Nanobody substitutions against a cyanovirin-N domain protein

The target is a cyanovirin-N domain-containing protein from Trichophyton: MSFHQSAQGVRLEDDHVLVAELRNDNGDYVTARLDLNSVLGNFNGNFSWGERDFSNSACNIRLQFDEAINLPILRATLTTSSGDQVARDVNLAERITNKNGCFELQ

The starting nanobody, numbered sequentially along its chain, is: EVQLVESGGGLVQPGGSLRLSCAASGYFGSIVWNGWYRQAPGKGREFVAAIFSNGRTDYADSVKGRFTISRDNSKNTVYLQMNSLRAEDTAVYYCAAIPKRNMEAKYWGQGTQVTVSS

Predicted complex (target, then binder):
């Protein structure tokens, strides 16, 4: 089960740092950080897990919480290889989990 | 505003080489993306090559293995090394750049003519 279901205050800092208060195994909420530039890239205008530095070639970066489906959606405009700007999104819950109050990439 | 100046075009025989340069001046901040396009007579402008500020490159299929894009970060100059030139490479070559501060804008140079003729 993904991190967002045991998190409070999910937000981005500096356009690329995922921050939240995550519930640990003791039931306490502790602040956790994950630099998304360490785990996400921009490959020809698409978010790409396992690559790096997505924000280097992105603008309009925001984290949007879809309350209807309760998912943490990262949205940005990415620069393609041909220099076009394309709107893209990625569900952070698909690869990021909460393990004992820490973000973990699965 | 960033200004781009191409140089290095000219007349070359088939199989020859040219190195195009694209110098950036007057820009504010870093350049996220640099690209080269070309336009042959009677055709639309086509993508040739790109380089991102992190060093990642991409090429049109028609030039892969023959052309190399590179960037000198200290000079804000982008190069296109064109080897094994063919008549079909004859075109006006344009460089382009996208600055980080204004990623919705793509800035273009004035173009430099490359003519491949025997």
């Amino acid at each position: 089960m993904s991190f967002h279901q045991s998190a409070q205050g999910v937000r981005l800092e500096d356009d690329h740092v995922l921050v939240a208060e995550l519930r640990n195994d003791n039931g306490d909420y502790v602040t956790a950080r994950l630099d998304l530039n360490s785990v996400l890239g921009n490959f020809n205008g698409n978010f790409s897990w396992g690559e790096r530095d997505f924000s280097n070639s992105a603008c309009n970066i925001r984290l949007q919480f879809d309350e209807a489906i309760n998912l943490p959606i990262l949205r940005a405009t990415l620069t393609t290889s041909s220099g076009d700007q394309v709107a893209r999104d990625v569900n952070l819950a698909e690869r990021i989990t909460n393990k004992n109050g820490c973000f973990e990439l699965q | 505003e960033v200004q781009l100046v191409e140089s290095g075009g000219g007349l070359v025989q088939p199989g020859g080489s040219l190195r195009l340069s694209c110098a950036a001046s007057g820009y504010f901040g870093s350049i996220v993306w640099n690209g080269w396009y070309r336009q042959a007579p009677g055709k639309g402008r086509e993508f040739v090559a790109a380089i991102f500020s992190n060093g990642r490159t991409d090429y049109a299929d028609s030039v892969k293995g023959r052309f190399t894009i590179s960037r000198d970060n200290s000079k804000n100059t982008v190069y296109l090394q064109m080897n094994s030139l063919r008549a079909e490479d004859t075109a006006v070559y344009y460089c382009a750049a996208i600055p980080k501060r204004n990623m919705e804008a793509k800035y273009w140079g004035q173009g430099t003519q490359v003519t491949v003729s025997s």

All structures and binding effects described here are computed predictions, not measurements.

Q: With the starting design as the baseline, what happens on changing the binder's valine 32 to alanine and methionine 103 to leucine?

A: The pair comes out far behind in the prediction. In the baseline, Val32 in CDR1 rests on target Ser57, while Met103 in CDR3 covers target Ser57, Ala58 and Cys59. The smaller alanine may leave a gap, but the variant has no reliable pose to inspect.

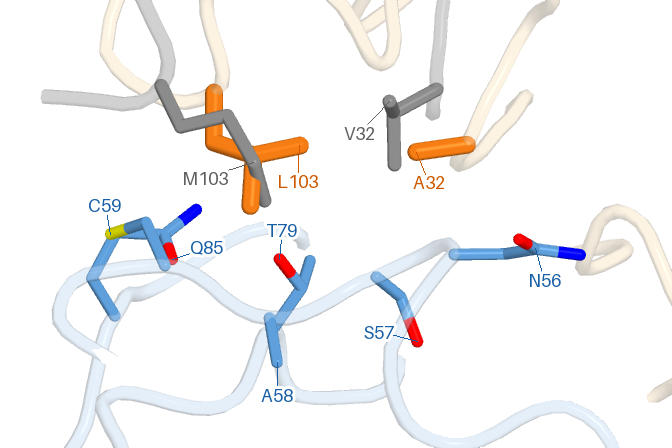
Valine 32 to alanine and methionine 103 to leucine near target Ser57, Ala58 and Cys59, with old side chains gray, new ones orange and target residues blue. These views use one predicted model apiece and draw its polar contacts as dashes; some don't hold up in repeat predictions, and the text doesn't count them.

Q: What about methionine 103 to leucine with glutamate 104 to glycine?

A: The predicted effect is negative. Leu103 keeps methionine's packing and its backbone hydrogen bond to target Gln85, and neither residue at 104 makes steady contact. Binder Lys100 loses its bond to the target's Ala58 backbone, perhaps because glycine loosens CDR3.

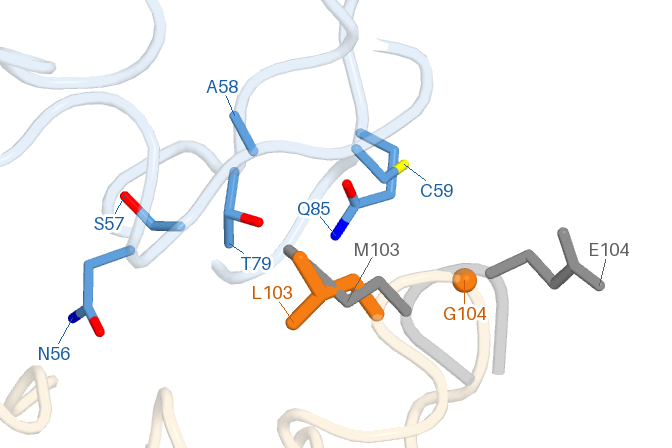
Methionine 103 to leucine and glutamate 104 to glycine, with target Ser57, Ala58 and Gln85.

Q: How do aspartate 58 to asparagine and methionine 103 to histidine fare?

A: They fall far behind in the prediction, with no trustworthy pose. Asp58 in CDR2 hydrogen-bonds to target Ser81, and a neutral amide may be a weaker partner. Histidine also puts a polar ring where methionine lay against target Ala58 and Cys59.

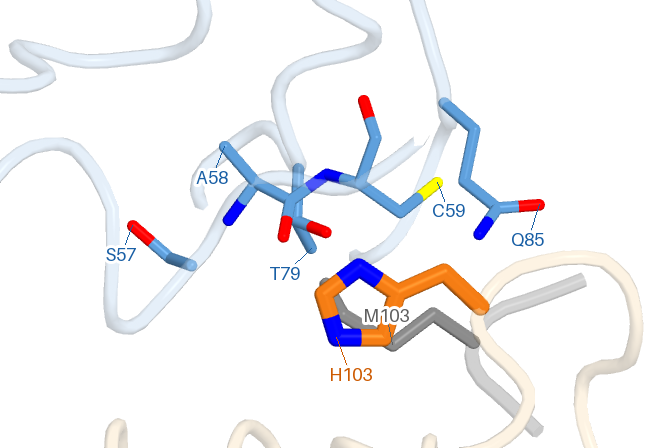
Methionine 103 to histidine beside target Ser57, Ala58 and Cys59.

Q: What follows from tryptophan 33 to leucine and asparagine 54 to leucine?

A: The predicted effect is negative, and the placement is uncertain. Trp33 in CDR1 spans target Thr79, Ser81, Ser82 and Gly83 and bonds to the Ser81 backbone, which leucine's side chain cannot do. Asn54 in CDR2 only grazes target Asn56 in the baseline.

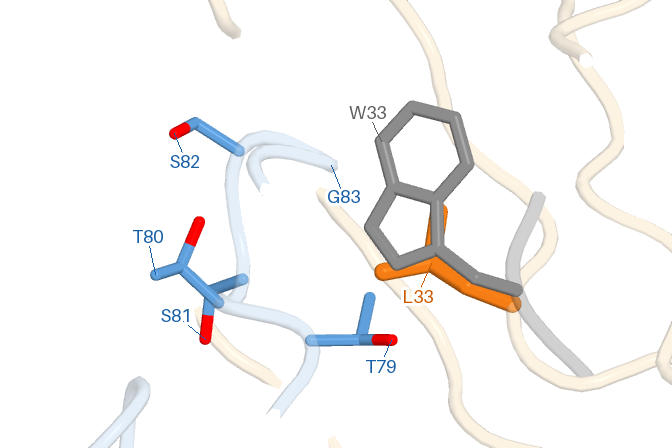
Tryptophan 33 to leucine beside target Thr79 through Gly83.

Q: What about tryptophan 33 to isoleucine with phenylalanine 52 to tyrosine?

A: This pair comes out ahead in the prediction and becomes the baseline. Ile33 touches only target Thr79, a much smaller footprint than tryptophan's. In CDR2, Phe52 only packed against target Ser57, Thr79 and Ser81, whereas Tyr52 hydrogen-bonds to Ser81 and to the target backbone at Asn44, Thr79 and Ser81.

Binder Ala50 now meets target Ser81, and binder Asn54 bonds with target Arg52. Binder Ile98, Lys100 and Met103 lose contacts with target Gly83, Ala58 and Cys59, respectively. Tyrosine's hydroxyl plausibly suits these exposed polar groups, and the smaller residue at 33 may make room, but their contributions cannot be separated.

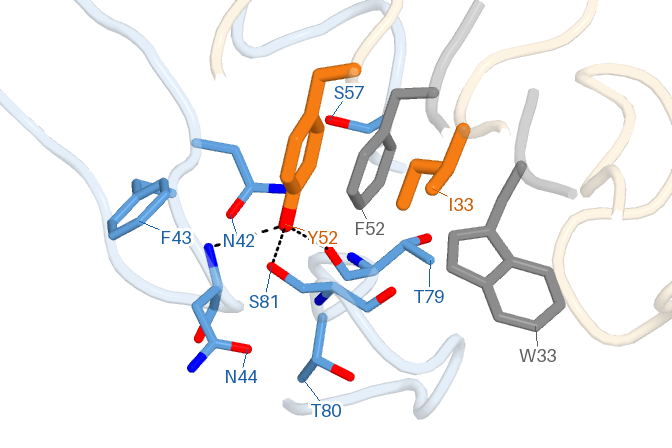
Phenylalanine 52 to tyrosine and tryptophan 33 to isoleucine, with target Asn44, Thr79 and Ser81.

Q: How does that baseline respond to valine 32 to phenylalanine and tyrosine 52 to phenylalanine?

A: The predicted effect is strongly negative, and no dependable pose emerges. Phe52 lacks the hydroxyl that lets tyrosine hydrogen-bond. A large ring at 32 may also crowd target Asn56 and Ser57, where valine rests, so this round does not test the hydroxyl alone.

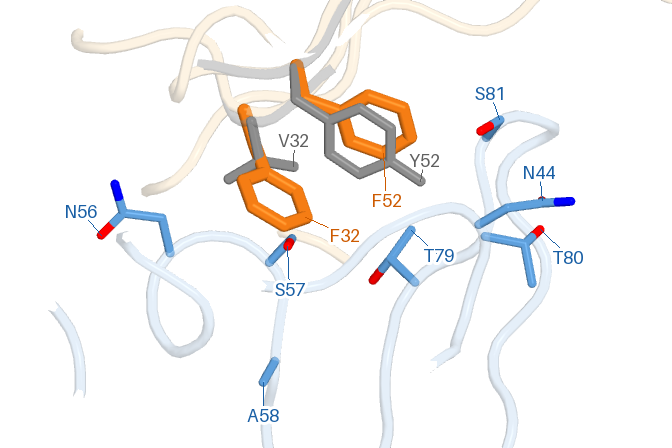
Tyrosine 52 to phenylalanine and valine 32 to phenylalanine, overlaid on the earlier pose near target Asn44, Asn56, Ser57 and Ser81.

Q: What do asparagine 54 to serine and lysine 100 to isoleucine do?

A: The prediction puts them far behind and leaves the pose unresolved. Binder Asn54 bonds with target Arg52, which the shorter serine may struggle to reach. Lys100 bonds to the target backbone at Ser55 and Asn56, and isoleucine has no side-chain donor to replace it.

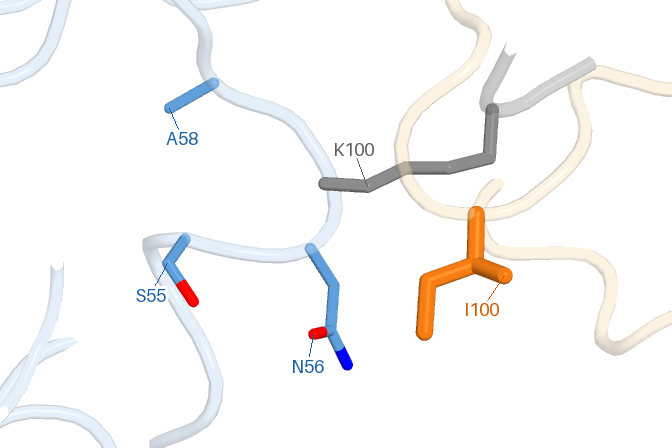
Lysine 100 to isoleucine beside target Ser55, Asn56 and Ala58.

Q: And proline 99 to leucine with methionine 103 to leucine?

A: The predicted effect is positive, and both substitutions enter the baseline. Position 99 in CDR3 makes no steady contact before or after. Like methionine, Leu103 packs against target Ser57 and Ala58 and keeps the backbone bond to Gln85. Binder Val32 loses touch with target Ser57, and Lys100 loses its bond to target Asn56.

These contacts do not explain the gain. Removing proline may let the loop settle differently, though neither substitution is tested alone.

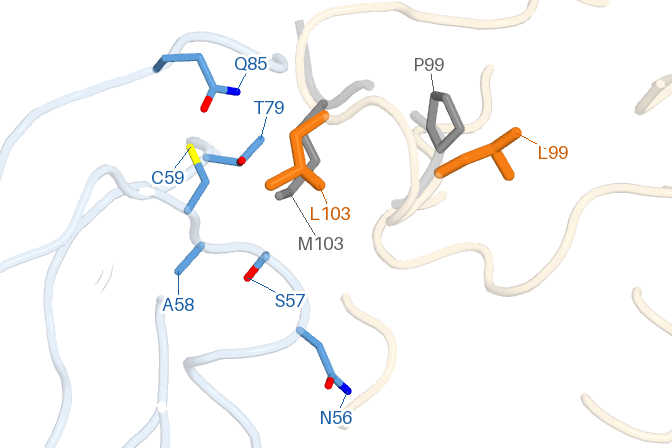
Methionine 103 to leucine and proline 99 to leucine, with target Ser57, Ala58 and Gln85.

Q: What comes of serine 53 to methionine and aspartate 58 to leucine?

A: The variant lands far behind in the prediction, without a credible pose. Ser53 in CDR2 only brushes target Asn56, and methionine adds bulk there. Asp58 sits against target Phe43 and bonds to Ser81. Leucine might preserve the packing but cannot supply that bond.

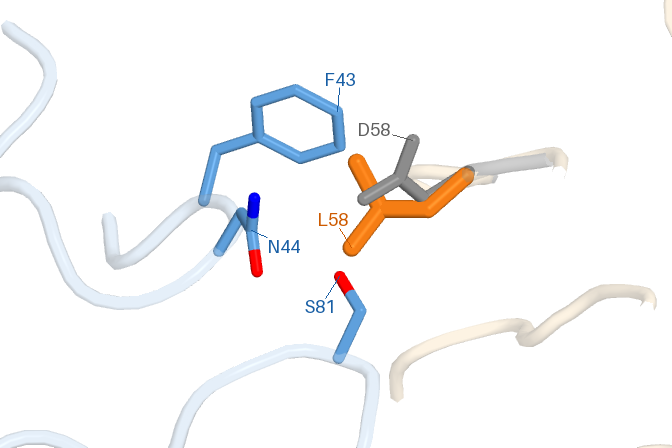
Aspartate 58 to leucine, overlaid on the earlier pose near target Phe43, Asn44 and Ser81.

Q: How about tyrosine 52 to arginine and arginine 56 to isoleucine?

A: The predicted effect is negative. The binder's new Arg52 bonds to target Ser57 and the Asn42 and Thr79 backbone, but lacks tyrosine's bonds to Asn44 and Ser81. In CDR2, Ile56 keeps arginine's packing on target Phe43 and Glu51 but forfeits the salt bridge to Glu51. The new polar contacts apparently do not make up for the old ones.

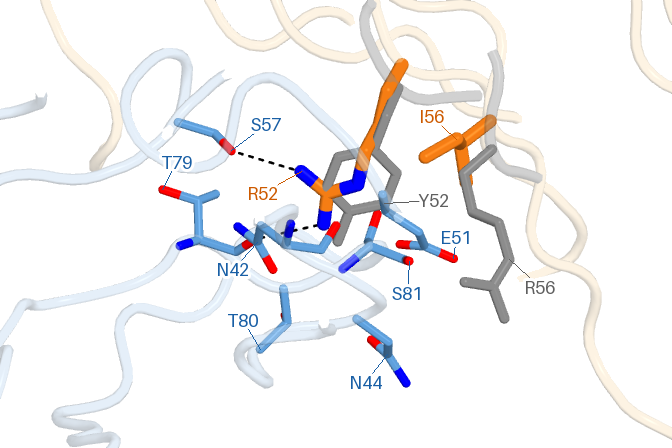
Tyrosine 52 to arginine and arginine 56 to isoleucine, with target Asn42, Glu51, Ser57 and Thr79.

Q: What happens with serine 53 to threonine and arginine 56 to serine?

A: They come out behind in the prediction. Binder Thr53 gains a hydrogen bond to target Asn56, and binder Asp58 gains one to target Asn44. Binder Ser56, however, hardly reaches target Glu51. Losing the salt bridge and the packing on Phe43 probably outweighs those gains.

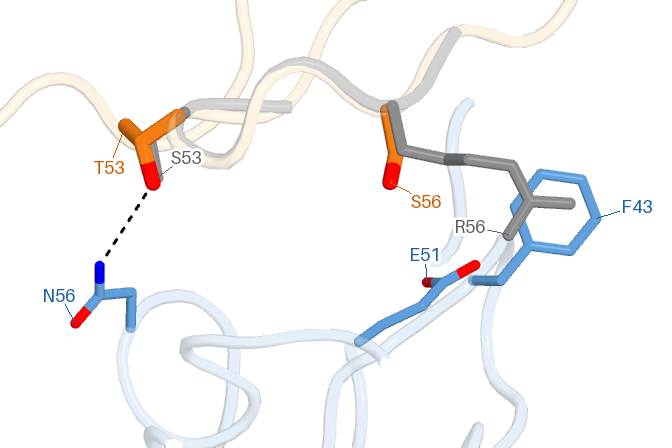
Arginine 56 to serine and serine 53 to threonine, with target Phe43, Glu51 and Asn56.

Q: Where do asparagine 54 to serine and arginine 56 to glutamate leave the design?

A: It ends up behind in the prediction. Ser54 gives up asparagine's bonds with target Arg52, and Glu56 puts a negative charge beside target Glu51, likely turning attraction into repulsion. Binder Tyr52 also loses a bond to target Ser81, while gaining contact with Ser57.

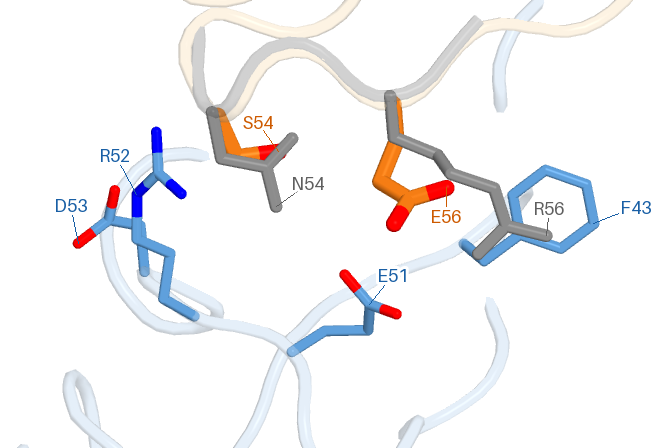
Arginine 56 to glutamate and asparagine 54 to serine, with target Phe43, Glu51, Arg52 and Asp53.

Q: What about asparagine 54 to aspartate and aspartate 58 to glycine?

A: The predicted effect is large and negative, with no reliable placement. Aspartate lacks the amide donor that Asn54 can offer the target's Arg52 backbone, and it brings negative charge near target Glu51 and Asp53. Glycine removes the side chain that met target Phe43 and Ser81.

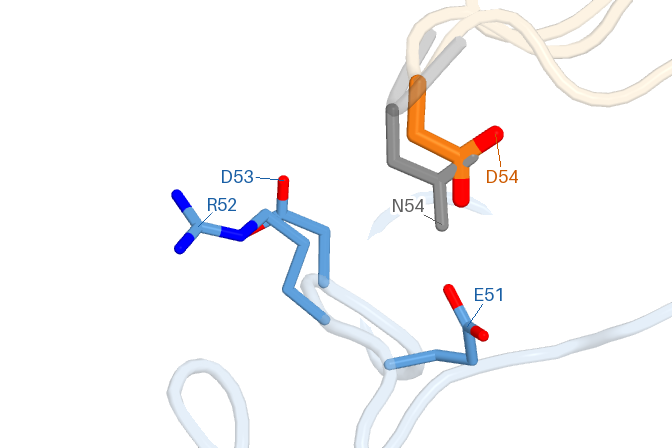
Asparagine 54 to aspartate beside target Glu51, Arg52 and Asp53.

Q: How do lysine 100 to phenylalanine and lysine 106 to leucine perform?

A: They trail far behind in the prediction, and the pose is uncertain. In this baseline, Lys100 bonds to the target backbone at Ser55 and Ala58, and Lys106, also in CDR3, does so at Ser82. Lysine's charged amine suits backbone carbonyls, which hydrophobic replacements probably leave without partners.

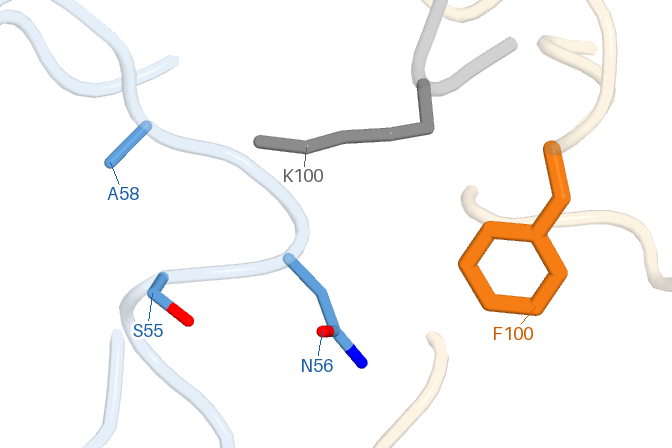
Lysine 100 to phenylalanine, overlaid on the earlier pose near target Ser55, Asn56 and Ala58.

Q: What results from isoleucine 33 to leucine and leucine 103 to aspartate?

A: The predicted effect is strongly negative. Position 33 shifts its contact from target Thr79 to Ser81. Asp103 makes no steady contact, losing both the packing on target Ser57 and Ala58 and the backbone bond to Gln85, and binder Glu104 also leaves Gln85. A short, charged side chain seems poorly suited to that patch.

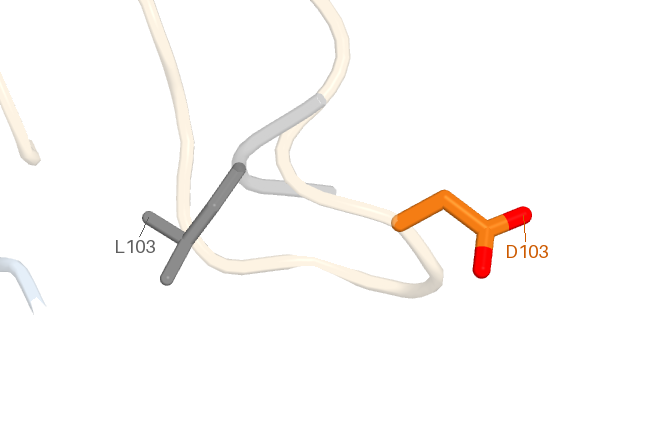
Leucine 103 to aspartate, with the old binder overlaid on the new pose and no target residue near enough to draw.

Q: And threonine 57 to aspartate with aspartate 58 to serine?

A: This pair comes out behind in the prediction. Binder position 57 in CDR2 only skims target Phe43 either way. Ser58 still packs against Phe43 but loses the bond to target Ser81, as binder Tyr52 loses one there too. An aspartate one position earlier apparently cannot stand in for Asp58.

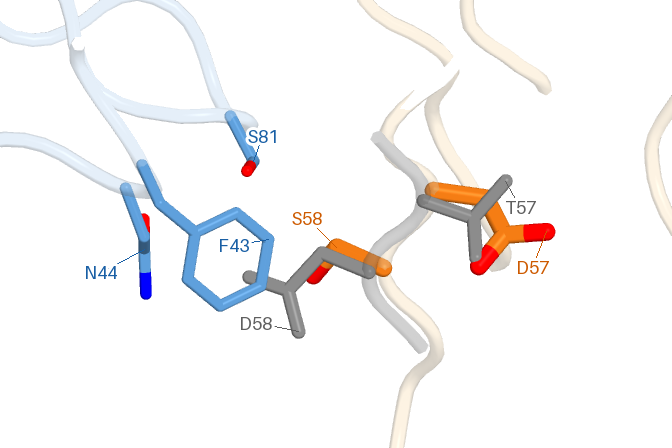
Aspartate 58 to serine and threonine 57 to aspartate, with target Phe43, Asn44 and Ser81.

Q: What do arginine 56 to methionine and leucine 103 to threonine bring?

A: The prediction places them far behind. Met56 packs against target Phe43 and Glu51 but cannot form the salt bridge. Thr103 keeps the backbone bond to target Gln85 yet loses the packing on Ser57 and Ala58, perhaps because it is too short. Binder Tyr52 also loses its bond to target Thr79.

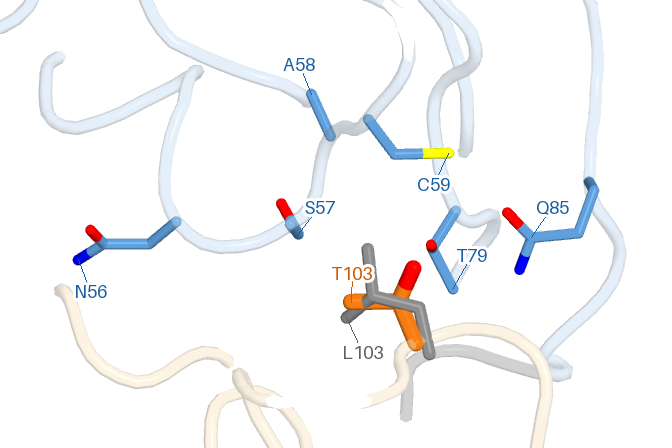
Leucine 103 to threonine near target Ser57, Ala58 and Gln85.

Q: How does the design fare with tyrosine 52 to arginine and arginine 56 to lysine?

A: The predicted effect is large and negative. Binder Arg52 again trades tyrosine's bonds to target Asn44 and Ser81 for bonds to Asn42 and Ser57. Lys56 touches target Glu51 without a salt bridge and leaves Phe43, so positive charge alone seems insufficient. The contacts do not fully explain why this fares worse than the pairing with Ile56.

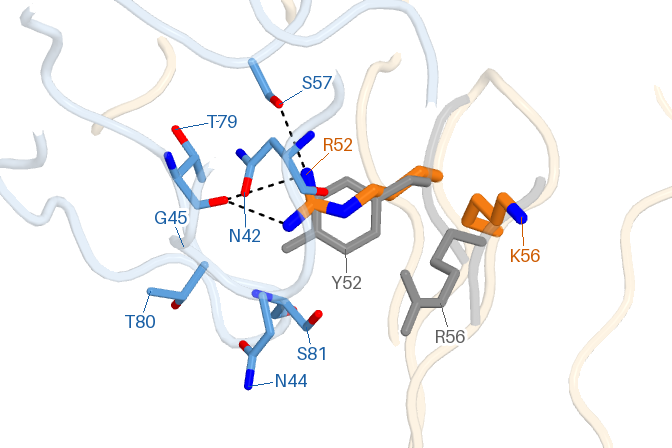
Tyrosine 52 to arginine and arginine 56 to lysine, with target Asn42, Asn44, Ser57 and Thr79.

Q: What about isoleucine 33 to phenylalanine and asparagine 54 to glycine?

A: They come out far behind in the prediction, with no convincing pose. Phenylalanine may crowd the space by target Thr79 now that binder Tyr52 is present. Glycine removes the side chain that lay against target Arg52 and may loosen CDR2.

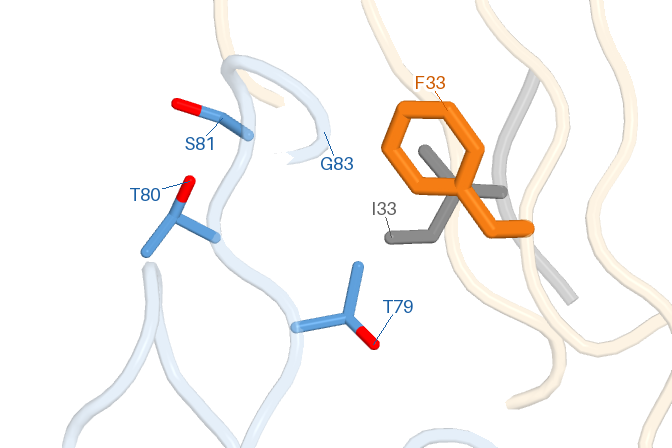
Isoleucine 33 to phenylalanine beside target Thr79, Thr80, Ser81 and Gly83.

The best design overall is the baseline from round 8, which carries tryptophan 33 to isoleucine, phenylalanine 52 to tyrosine, proline 99 to leucine and methionine 103 to leucine. It comes out far ahead of the start in the prediction, with a confidently modelled interface.

Its sequence is: EVQLVESGGGLVQPGGSLRLSCAASGYFGSIVINGWYRQAPGKGREFVAAIYSNGRTDYADSVKGRFTISRDNSKNTVYLQMNSLRAEDTAVYYCAAILKRNLEAKYWGQGTQVTVSS

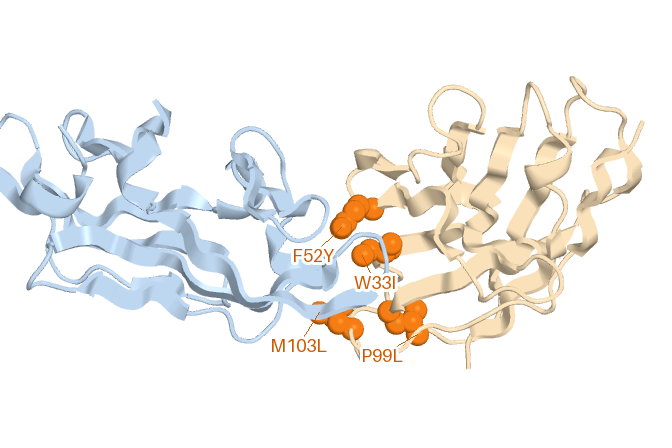
The whole final complex, with the target pale blue, the binder pale orange and the side chains that differ from the start as orange spheres.

Because every round changes two residues, preferences at single positions are inferences. In CDR2, the predictions favor precisely placed polar groups: Tyr52 bonding to target Asn44, Thr79 and Ser81, Asn54 against target Arg52, Arg56 pairing with target Glu51, and Asp58 bonding to target Ser81. In CDR3, they favor Lys100 and Lys106 facing the target backbone, with Leu99 accompanying a hydrophobic Leu103 that rests on target Ser57 and Ala58. In CDR1, they favor compact, branched Val32 and Ile33 against target Asn56 and Thr79. Framework Tyr37 and Phe47 meet the target's Ser81–Ser82 loop but are never varied.

The predictions disfavor removing those hydrogen-bonding groups, placing negative charge near target Glu51, putting polar side chains at binder position 103, and adding aromatic bulk at binder positions 32 or 33 of the final design.